User: One arginine on this target is held by two aspartates of the binder at once, which seems the most striking feature of the site. Where is it, and what surrounds it?

Target, a bacterial site-specific integrase: MGGPRNSPRNGLATLIAYAAGLRAHELLTLARPDERPPDVRPARLEKFDGRPGTDYTVVGKGGLVRVVRIPDDLAARLEERRLDEPVRVSDREIRYQSRYDIAGGEAWSRSFSRASESALGWSRGAHGLRHSYAQERMAELQRGIRYDDALEVVSQELGHFRPGITREYLR
Starting binder, a 68-residue minibinder: QEEDEEDEDDERFFRDLRIAFALYDRAMEIQDILASGGLSSEEREELEAEREILHALWVEFADAVIDQ

Predicted structure:
């Protein structure tokens, strides 16, 4: 009825997924930096260059914890929805401890994909948001660094294990 | 009737979302141009003014997406 598109939980999830390049399940794993240490993988200095915001961590594929950056305006809205206690959320048979009242996971992804195709003709659905992030960041970074270096930076921002995966997001 | 209201709500949501995305993308592009250097004082001032306007509109449309 009012669906995911008309609730604060879902509107916020969609904006954050776009602005920070998050996977659907990663929305369910957001944590403040002091609540969970990120992976020890060395981050490139250019990570998030040109994009101010508030840092969080998410748990990506393989259980890897990475830093993500959310625009301050959206981070403020996210913190308004901080839960007193984490809520257990199941997604694709995995249980997550969600710290925020925010949509995510396969339910959000499928609902967004159906609605965006119906309303806008978008064929890529929710995963298209990560493609858009990759393309925008590459354009931004390449003003200052070479393609291969930018590709590695965007790979780290998206939580890809290697830059080759990121290259597929640019097609 | 109820389906018609949902269709109008969906269309408004995605219209606002599309606008929010475009405003955000342009604001980030301007911020990157400003960081690159090579601008005259006048060019920098004009872009900074544009970015401030885009940011205010971004907040307005982002809030509409969230609060509707």
């Amino acid at each position: 009825m009012g669906g995911p598109r008309n609730s604060p939980r879902n509107g916020l999830a969609t904006l954050i997924a776009y602005a920070a390049g998050l996977r659907a399940h990663e929305l369910l794993t957001l944590a403040r930096p002091d609540e969970r240490p990120p992976d020890v993988r060395p981050a490139r200095l250019e990570k998030f260059d040109g994009r101010p915001g508030t840092d969080y961590t998410v748990v990506g594929k393989g259980g890897l914890v990475r830093v993500v950056r959310i625009p301050d305006d959206l981070a403020a809205r996210l913190e308004e929805r901080r839960l007193d206690e984490p809520v257990r959320v199941s997604d694709r048979e995995i249980r997550y401890q969600s710290r925020y009242d925010i949509a995510g996971g396969e339910a959000w992804s499928r609902s967004f994909s159906r609605a965006s195709e119906s309303a806008l003709g978008w064929s890529r659905g929710a995963h298209g948001l990560r493609h858009s992030y990759a393309q925008e960041r590459m354009a931004e970074l390449q003003r200052g660094i070479r393609y291969d270096d930018a590709l590695e930076v965007v790979s780290q921002e998206l939580g890809h294990f290697r830059p080759g995966i990121t290259r597929e997001y640019l097609r | 009737q109820e389906e018609d209201e949902e269709d109008e709500d969906d269309e408004r949501f995605f219209r606002d979302l599309r606008i929010a995305f475009a405003l955000y993308d342009r604001a980030m592009e301007i911020q990157d141009i400003l960081a690159s250097g090579g601008l005259s004082s006048e060019e920098r001032e004009e872009l900074e003014a544009e970015r401030e306007i885009l940011h205010a509109l971004w907040v307005e449309f982002a809030d509409a997406v969230i609060d509707q």

Expert: It is the target's Arg77, which forms salt bridges with the binder's Asp63 and Asp67, both on the second helix. Nearby, Val65 and Ile66 of that helix meet a greasy patch around the target's Leu12 and Leu15. The first helix lays Phe14 and Leu17 against the target's Phe112 and its neighbors, and runs on past Tyr18 towards Arg51 and Arg143. All of this is computed, not measured: a structure prediction model supplies both the contacts and the outcomes, and real binding may differ.

User: Start with Glu11 to Arg, on the binder's first helix. Glu11 has no steady contact with the target. Does the variant show enhanced predicted affinity over the starting design?

Expert: Yes, predicted affinity is enhanced, so Arg11 is carried forward in the working design. Arg11 has no steady target contact either. The one gain is nearby, where the binder's Arg18 now rests against the target's Leu120. That hardly explains the result, so the cause stays open.

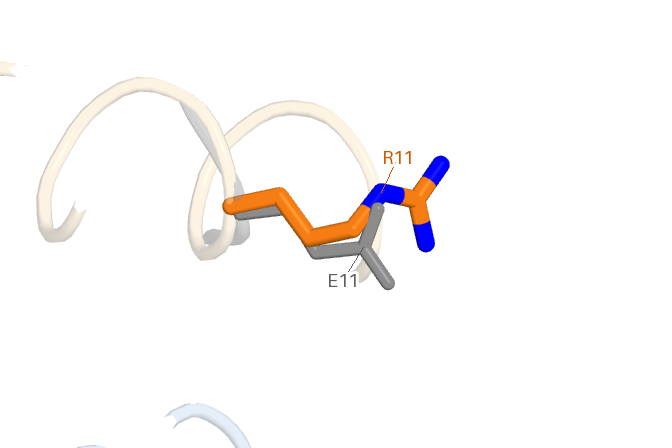
Glu11 to Arg, with the old side chain gray and the new one orange; no target residue is close enough to be drawn in blue. Dashes in these pictures mark polar contacts in a single prediction; the discussion ignores those that don't recur across predictions.

User: The next step makes three substitutions on the first helix: Arg18 to Tyr, Tyr24 to Phe and Gln31 to Thr. Arg18 touches the target's Leu120 and Trp122, Tyr24 lies on Ala19 and Pro71, and Gln31 only grazes Gly50. True or false: together they would boost the predicted affinity?

Expert: False; predicted affinity falls sharply, and the working design stays as it was. Tyr18 keeps Leu120 but not Trp122, Phe24 still covers Ala19 and Pro71 and adds the target's Tyr18, and Thr31 sits on Gly50. Elsewhere, the binder's Asp25 loses its contacts with Tyr18 and Glu136. That may contribute, but the three substitutions can't be separated.

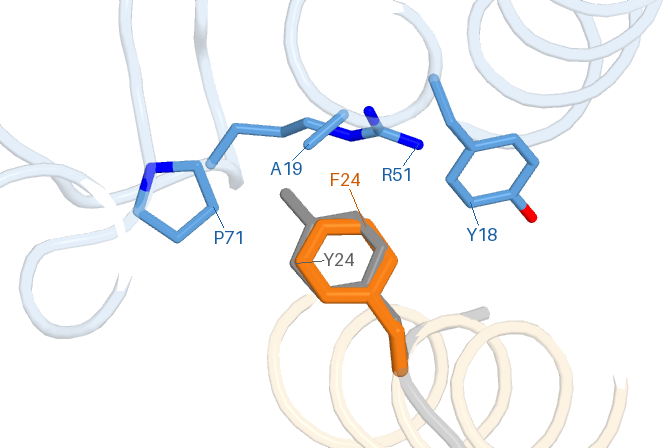
Tyr24 to Phe, near the target's Tyr18, Ala19, Arg51 and Pro71.

User: Take Asp10 to Leu, also on the first helix. Asp10 has a salt bridge with the target's Arg5. If this were the only difference from the working design, would predicted binding remain the same?

Expert: Yes, it would remain about the same, so Asp10 stays. Leu10 gives up the salt bridge and settles on the target's Ala115 and Ala119 instead. Probably the greasy contact roughly pays for the lost charge pair.

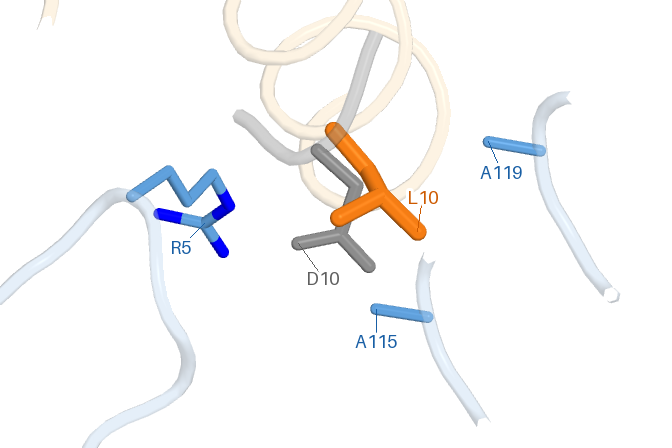
Asp10 to Leu, with the target's Arg5, Ala115 and Ala119.

User: On the second helix, Ala62 just brushes the target's Leu15. Does an Ala62 to Asn variant show enhanced predicted affinity over the working design?

Expert: No, it is strongly diminished, and Ala62 is kept. The model can't place the variant with confidence, so there are no new contacts to read. A likely reason is that Asn is bulkier and polar, a poor neighbor for a leucine.

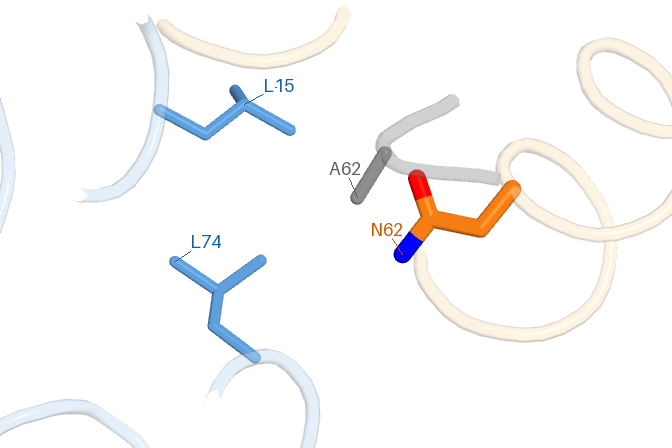
Ala62 to Asn, laid onto the earlier design's pose beside the target's Leu15 and Leu74.

User: Glu6, near the start of the first helix, has only marginal contact with the target's Arg5. True or false: Glu6 to Trp would boost the binder's predicted affinity?

Expert: False; predicted affinity goes down, and Glu6 remains. Trp6 does find a surface, resting on the target's Ala119. It also removes a negative charge from the neighborhood of Arg5, which may be what costs it.

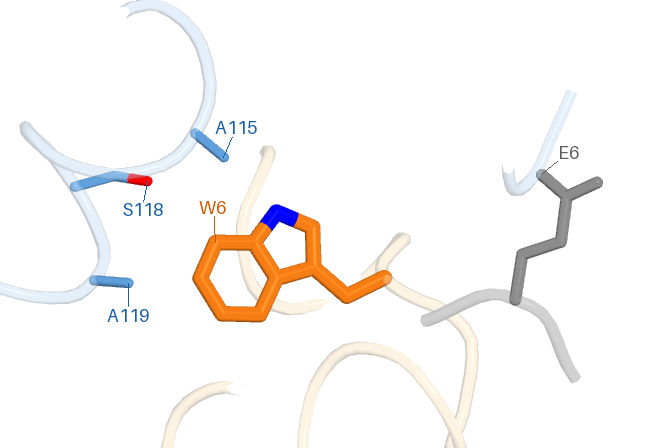
Glu6 to Trp, with the target's Ala115, Ser118 and Ala119.

User: Now one of the two aspartates on Arg77. If Asp63 to Gln were the only difference from the working design, would predicted binding remain the same?

Expert: No, it would decrease by a large margin, so Asp63 stays. No trustworthy placement comes out for the variant. Gln is similar in character but uncharged, so it can't form a salt bridge with Arg77, and that is the probable reason.

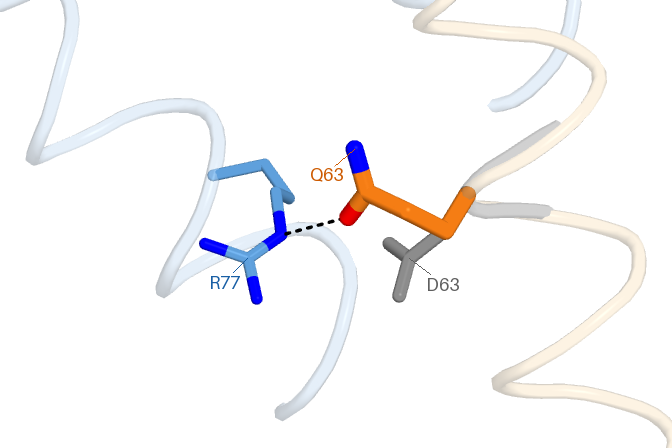
Asp63 to Gln, facing the target's Arg77.

User: And its partner? Asp67 also has a salt bridge with Arg77, and Asp67 to Glu would keep the charge. Does that variant show enhanced predicted affinity?

Expert: No, it is diminished, though not as severely as in the previous step. Asp67 is retained. Glu67 still forms the salt bridge, so the listed contacts don't explain the drop. Perhaps the longer side chain fits less well here.

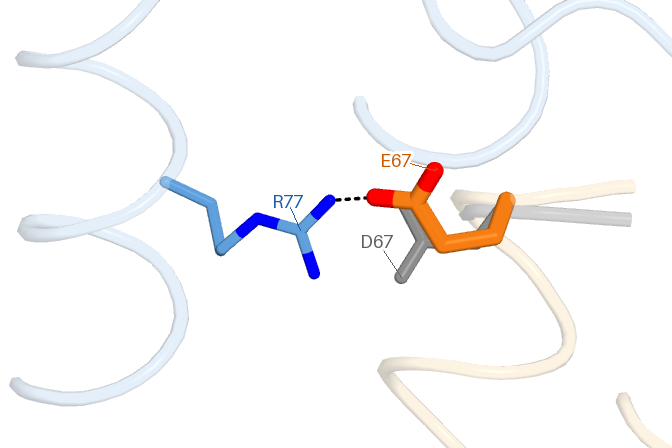
Asp67 to Glu, facing the target's Arg77.

User: The next step changes three greasy residues: Phe14 to Tyr and Leu17 to Asn on the first helix, and Ile66 to Phe on the second. Phe14 lies among the target's Phe112, Ala115, Ser116, Ala119 and Leu120; Leu17 meets Thr14, Leu15 and Phe112; Ile66 meets Pro8, Leu12, Leu15 and Arg77. True or false: the trio would boost predicted affinity?

Expert: False; predicted affinity drops heavily, and all three originals stay. The model finds no reliable position for the variant. Putting a polar Asn against greasy neighbors is one plausible cause, but nothing here isolates it from the other two.

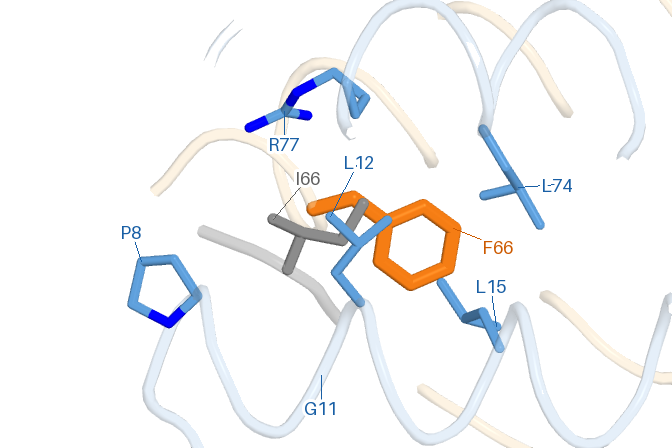
Ile66 to Phe, laid onto the earlier design's pose among the target's Pro8, Gly11, Leu12, Leu15, Leu74 and Arg77.

User: Further along the first helix, Met28 rests on the target's Arg51. If Met28 to Asp were the only difference from the working design, would predicted binding remain the same?

Expert: No, it would decrease greatly, so Met28 is kept. The variant has no dependable pose. A negative charge might have suited Arg51, so what is missed is probably Met's larger, nonpolar side chain.

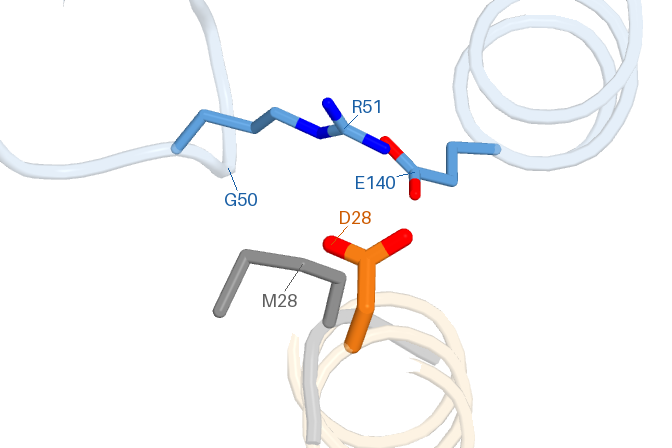
Met28 to Asp, laid onto the earlier design's pose near the target's Gly50, Arg51 and Glu140.

User: Another triple: Phe21 to Met and Asp25 to Arg on the first helix, and Gln68 to Asn at the end of the chain. Phe21 touches the target's Tyr18, Trp122 and Leu129. Asp25 hydrogen-bonds to Tyr18 but sits near Glu136, another negative charge. Gln68 makes a backbone hydrogen bond to Asn6. Does this variant show enhanced predicted affinity?

Expert: Yes, enhanced, and all three substitutions join the working design. Met21 keeps Tyr18 and Leu129, and its backbone hydrogen-bonds to Tyr18. Arg25 lies against Glu136, while Asn68 has only slight contact with Asn6. The binder's Phe13 also gains Thr14. Replacing a repelling charge with an attracting one at position 25 probably helps, but the three were never tried apart.

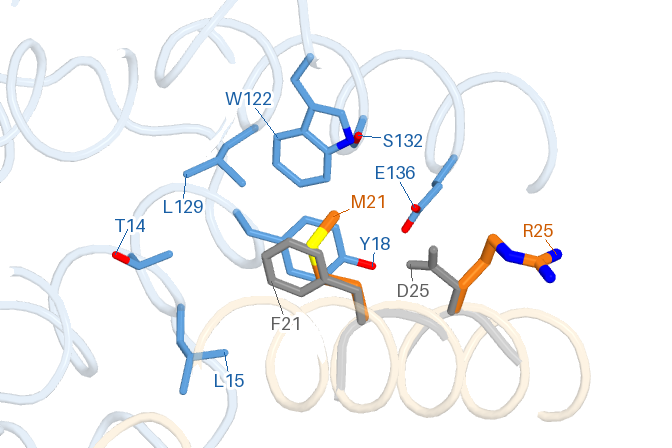
Phe21 to Met and Asp25 to Arg, with the target's Thr14, Leu15, Tyr18, Trp122, Leu129, Ser132 and Glu136.

User: In this new working design, Tyr24 touches the target's Tyr18 and Pro71. True or false: Tyr24 to Ile would boost the binder's predicted affinity?

Expert: False; predicted affinity goes down steeply, and Tyr24 stays. The model can't settle the variant on the target. Ile is nonpolar but has no ring, so the loss of an aromatic side chain beside Tyr18 and Pro71 is a reasonable suspect.

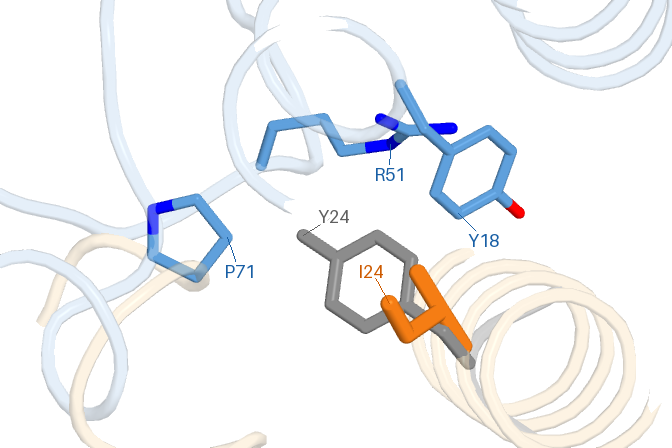
Tyr24 to Ile, laid onto the earlier design's pose near the target's Tyr18, Arg51 and Pro71.

User: Back to Phe14, in its setting of Phe112, Ala115, Ser116, Ala119 and Leu120. If Phe14 to Gln were the only difference from the working design, would predicted binding remain the same?

Expert: No, it would decrease by a wide margin, so Phe14 remains. Again the pose is too uncertain to read contacts from. Gln is polar and lacks the ring, which likely suits this mostly greasy pocket badly.

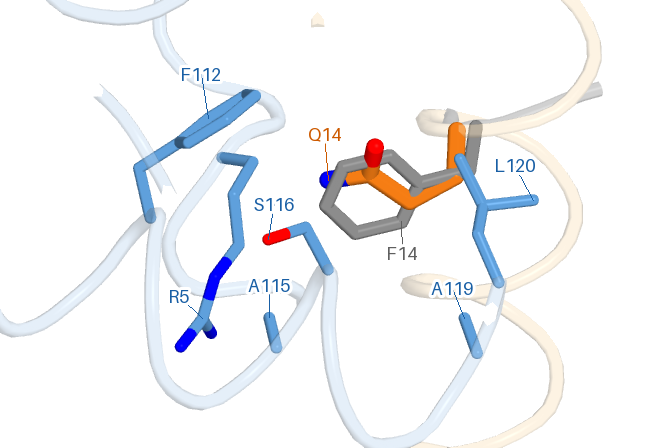
Phe14 to Gln, laid onto the earlier design's pose among the target's Arg5, Phe112, Ala115, Ser116, Ala119 and Leu120.

User: Then a gentler set on the first helix: Phe14 to Tyr, Leu17 to Met and Glu29 to Asp. Phe14 has the same neighbors as before, Leu17 touches Thr14 and Phe112, and Glu29 is only just in reach of Arg143. Does this variant show enhanced predicted affinity?

Expert: No, it is much diminished, and none of the three is adopted. Tyr14 and Met17 keep their predecessors' contacts, and Arg25 even gains a salt bridge with Glu136. But Asp29 ends up near Glu140, a charge of the same sign, and Phe13, Met21 and Tyr24 each lose a target contact. Those losses may matter; which substitution is to blame can't be said.

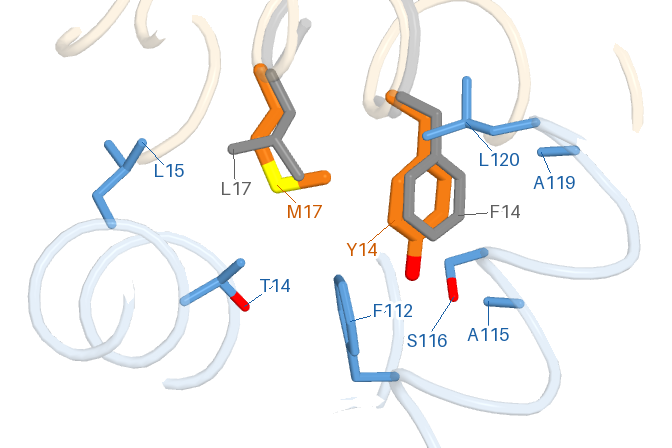
Phe14 to Tyr and Leu17 to Met, with the target's Thr14, Leu15, Phe112, Ala115, Ser116, Ala119 and Leu120.

User: Gln31, on the first helix, skims the target's loop at Gly50 and Pro52. True or false: Gln31 to Asn would boost the binder's predicted affinity?

Expert: True, predicted affinity goes up, and Asn31 enters the working design. Its side chain hydrogen-bonds to the backbone of Gly50 and rests on that residue. This new polar contact is the likely benefit, and it comes even though the binder's Asp32 loses its salt bridge with Arg143 and now sits near Glu140.

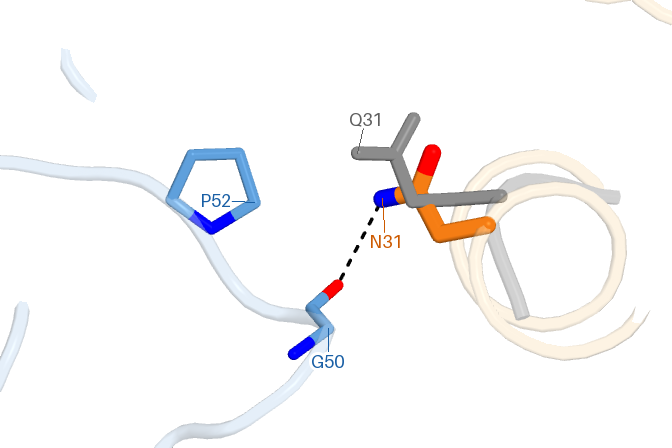
Gln31 to Asn, at the target's Gly50 and Pro52.

User: Arg18 rests on the target's Leu120. If Arg18 to Met were the only difference from the working design, would predicted binding remain the same?

Expert: Yes, about the same, so Arg18 stays. Met18 hardly meets Leu120, and Phe13 and Phe14 each lose a contact. In return, Asp7 and Asp10 hydrogen-bond to the target's Ser118, and Asp10 also reaches Ala115. These gains and losses plausibly cancel.

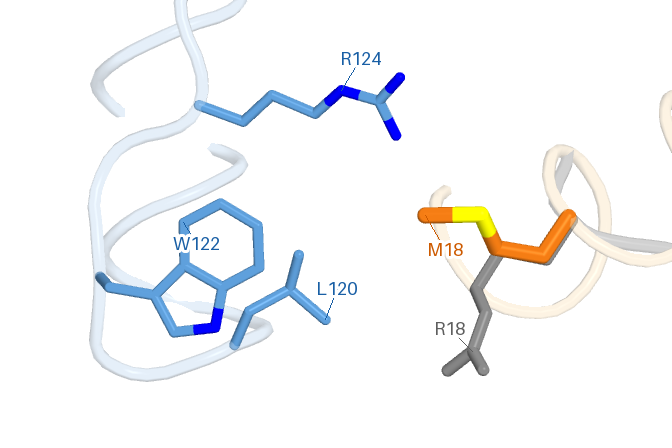
Arg18 to Met, near the target's Leu120, Trp122 and Arg124.

User: Asp9, early in the first helix, has a faint contact with the target's Asn6. Does Asp9 to Arg show enhanced predicted affinity over the working design?

Expert: No, it is comparable, and Asp9 is kept. Arg9 has the same faint contact with Asn6. Even a reversed charge seems to matter little where the side chain has so little to do.

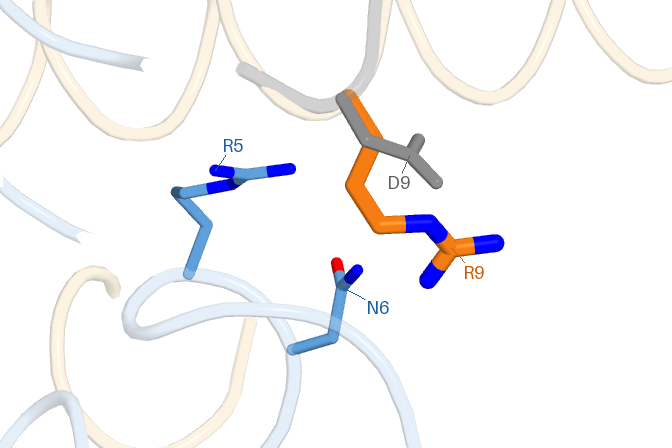
Asp9 to Arg, near the target's Arg5 and Asn6.

User: One more triple: Glu6 to Lys on the first helix, with Ala62 to Leu and Ile66 to Leu on the second. Glu6 now has a salt bridge with Arg5, Ala62 lightly touches Leu15 and Leu74, and Ile66 covers Pro8, Leu12, Leu15 and Arg77. True or false: the trio would boost predicted affinity?

Expert: False; predicted affinity falls a long way, and the working design is unchanged. Lys6 has little contact with Arg5, whose charge it shares. Leu62 meets Leu15 and Leu74 more fully, and Leu66 trades Pro8 for Gly11. Meanwhile Phe13, Trp58 and Val65 each lose a contact. Losing the Glu6 salt bridge probably hurts, but its share is unknown.

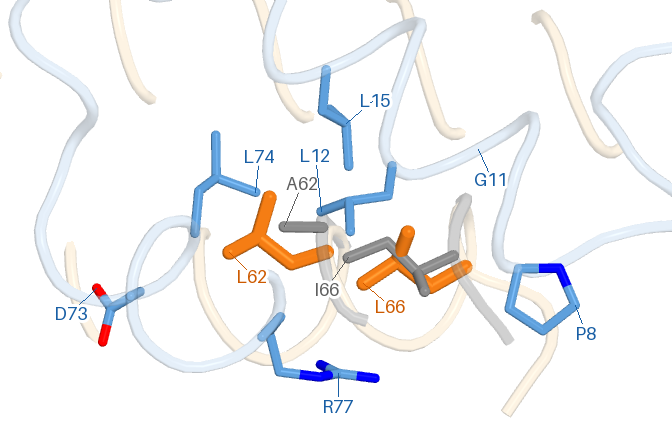
Ile66 to Leu and Ala62 to Leu, with the target's Pro8, Gly11, Leu12, Leu15, Asp73, Leu74 and Arg77.

User: So which design is the overall best, and what does this target want from a binder?

Expert: The best is the working design with Arg11, Met21, Arg25, Asn31 and Asn68, predicted to bind far better than the start.

Final binder: QEEDEEDEDDRRFFRDLRIAMALYRRAMEINDILASGGLSSEEREELEAEREILHALWVEFADAVIDN

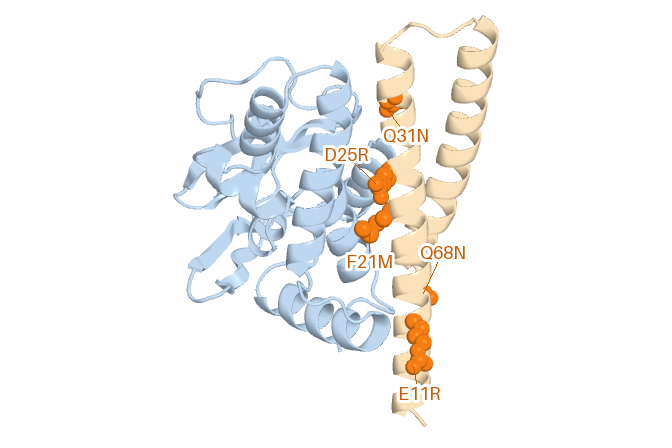
The whole final complex, target pale blue and binder pale orange, with the five substituted side chains as orange spheres.

User: And the lessons, position by position?

Expert: The predictions favor aspartate at 63 and 67, facing the target's Arg77: losing the charge at 63 is costly, and even a longer acid at 67 is worse. They favor phenylalanine at 14, with glutamine clearly poor; tyrosine appears only in losing groups, so its own effect is uncertain. The same doubt covers the changes tried at Leu17 and Ile66, though keeping both nonpolar looks prudent.

Tyr24 and Met28 also appear to carry the interface, one as an aromatic and the other as a sizeable nonpolar side chain. Position 62 seems to want something small and nonpolar: asparagine fails alone, leucine only in company. An acid at 6 suits Arg5, and asparagine at 31 suits the Gly50 loop. Arginine at 25 makes sense beside Glu136, though it arrived with Met21 and Asn68.

Positions 9, 10 and 18 tolerate the single changes tried, and Arg11 helps for reasons the contacts don't show. What to avoid, as far as the predictions go, is polar side chains in the greasy patches, an uncharged residue at 63, and acids placed near Glu136 or Glu140.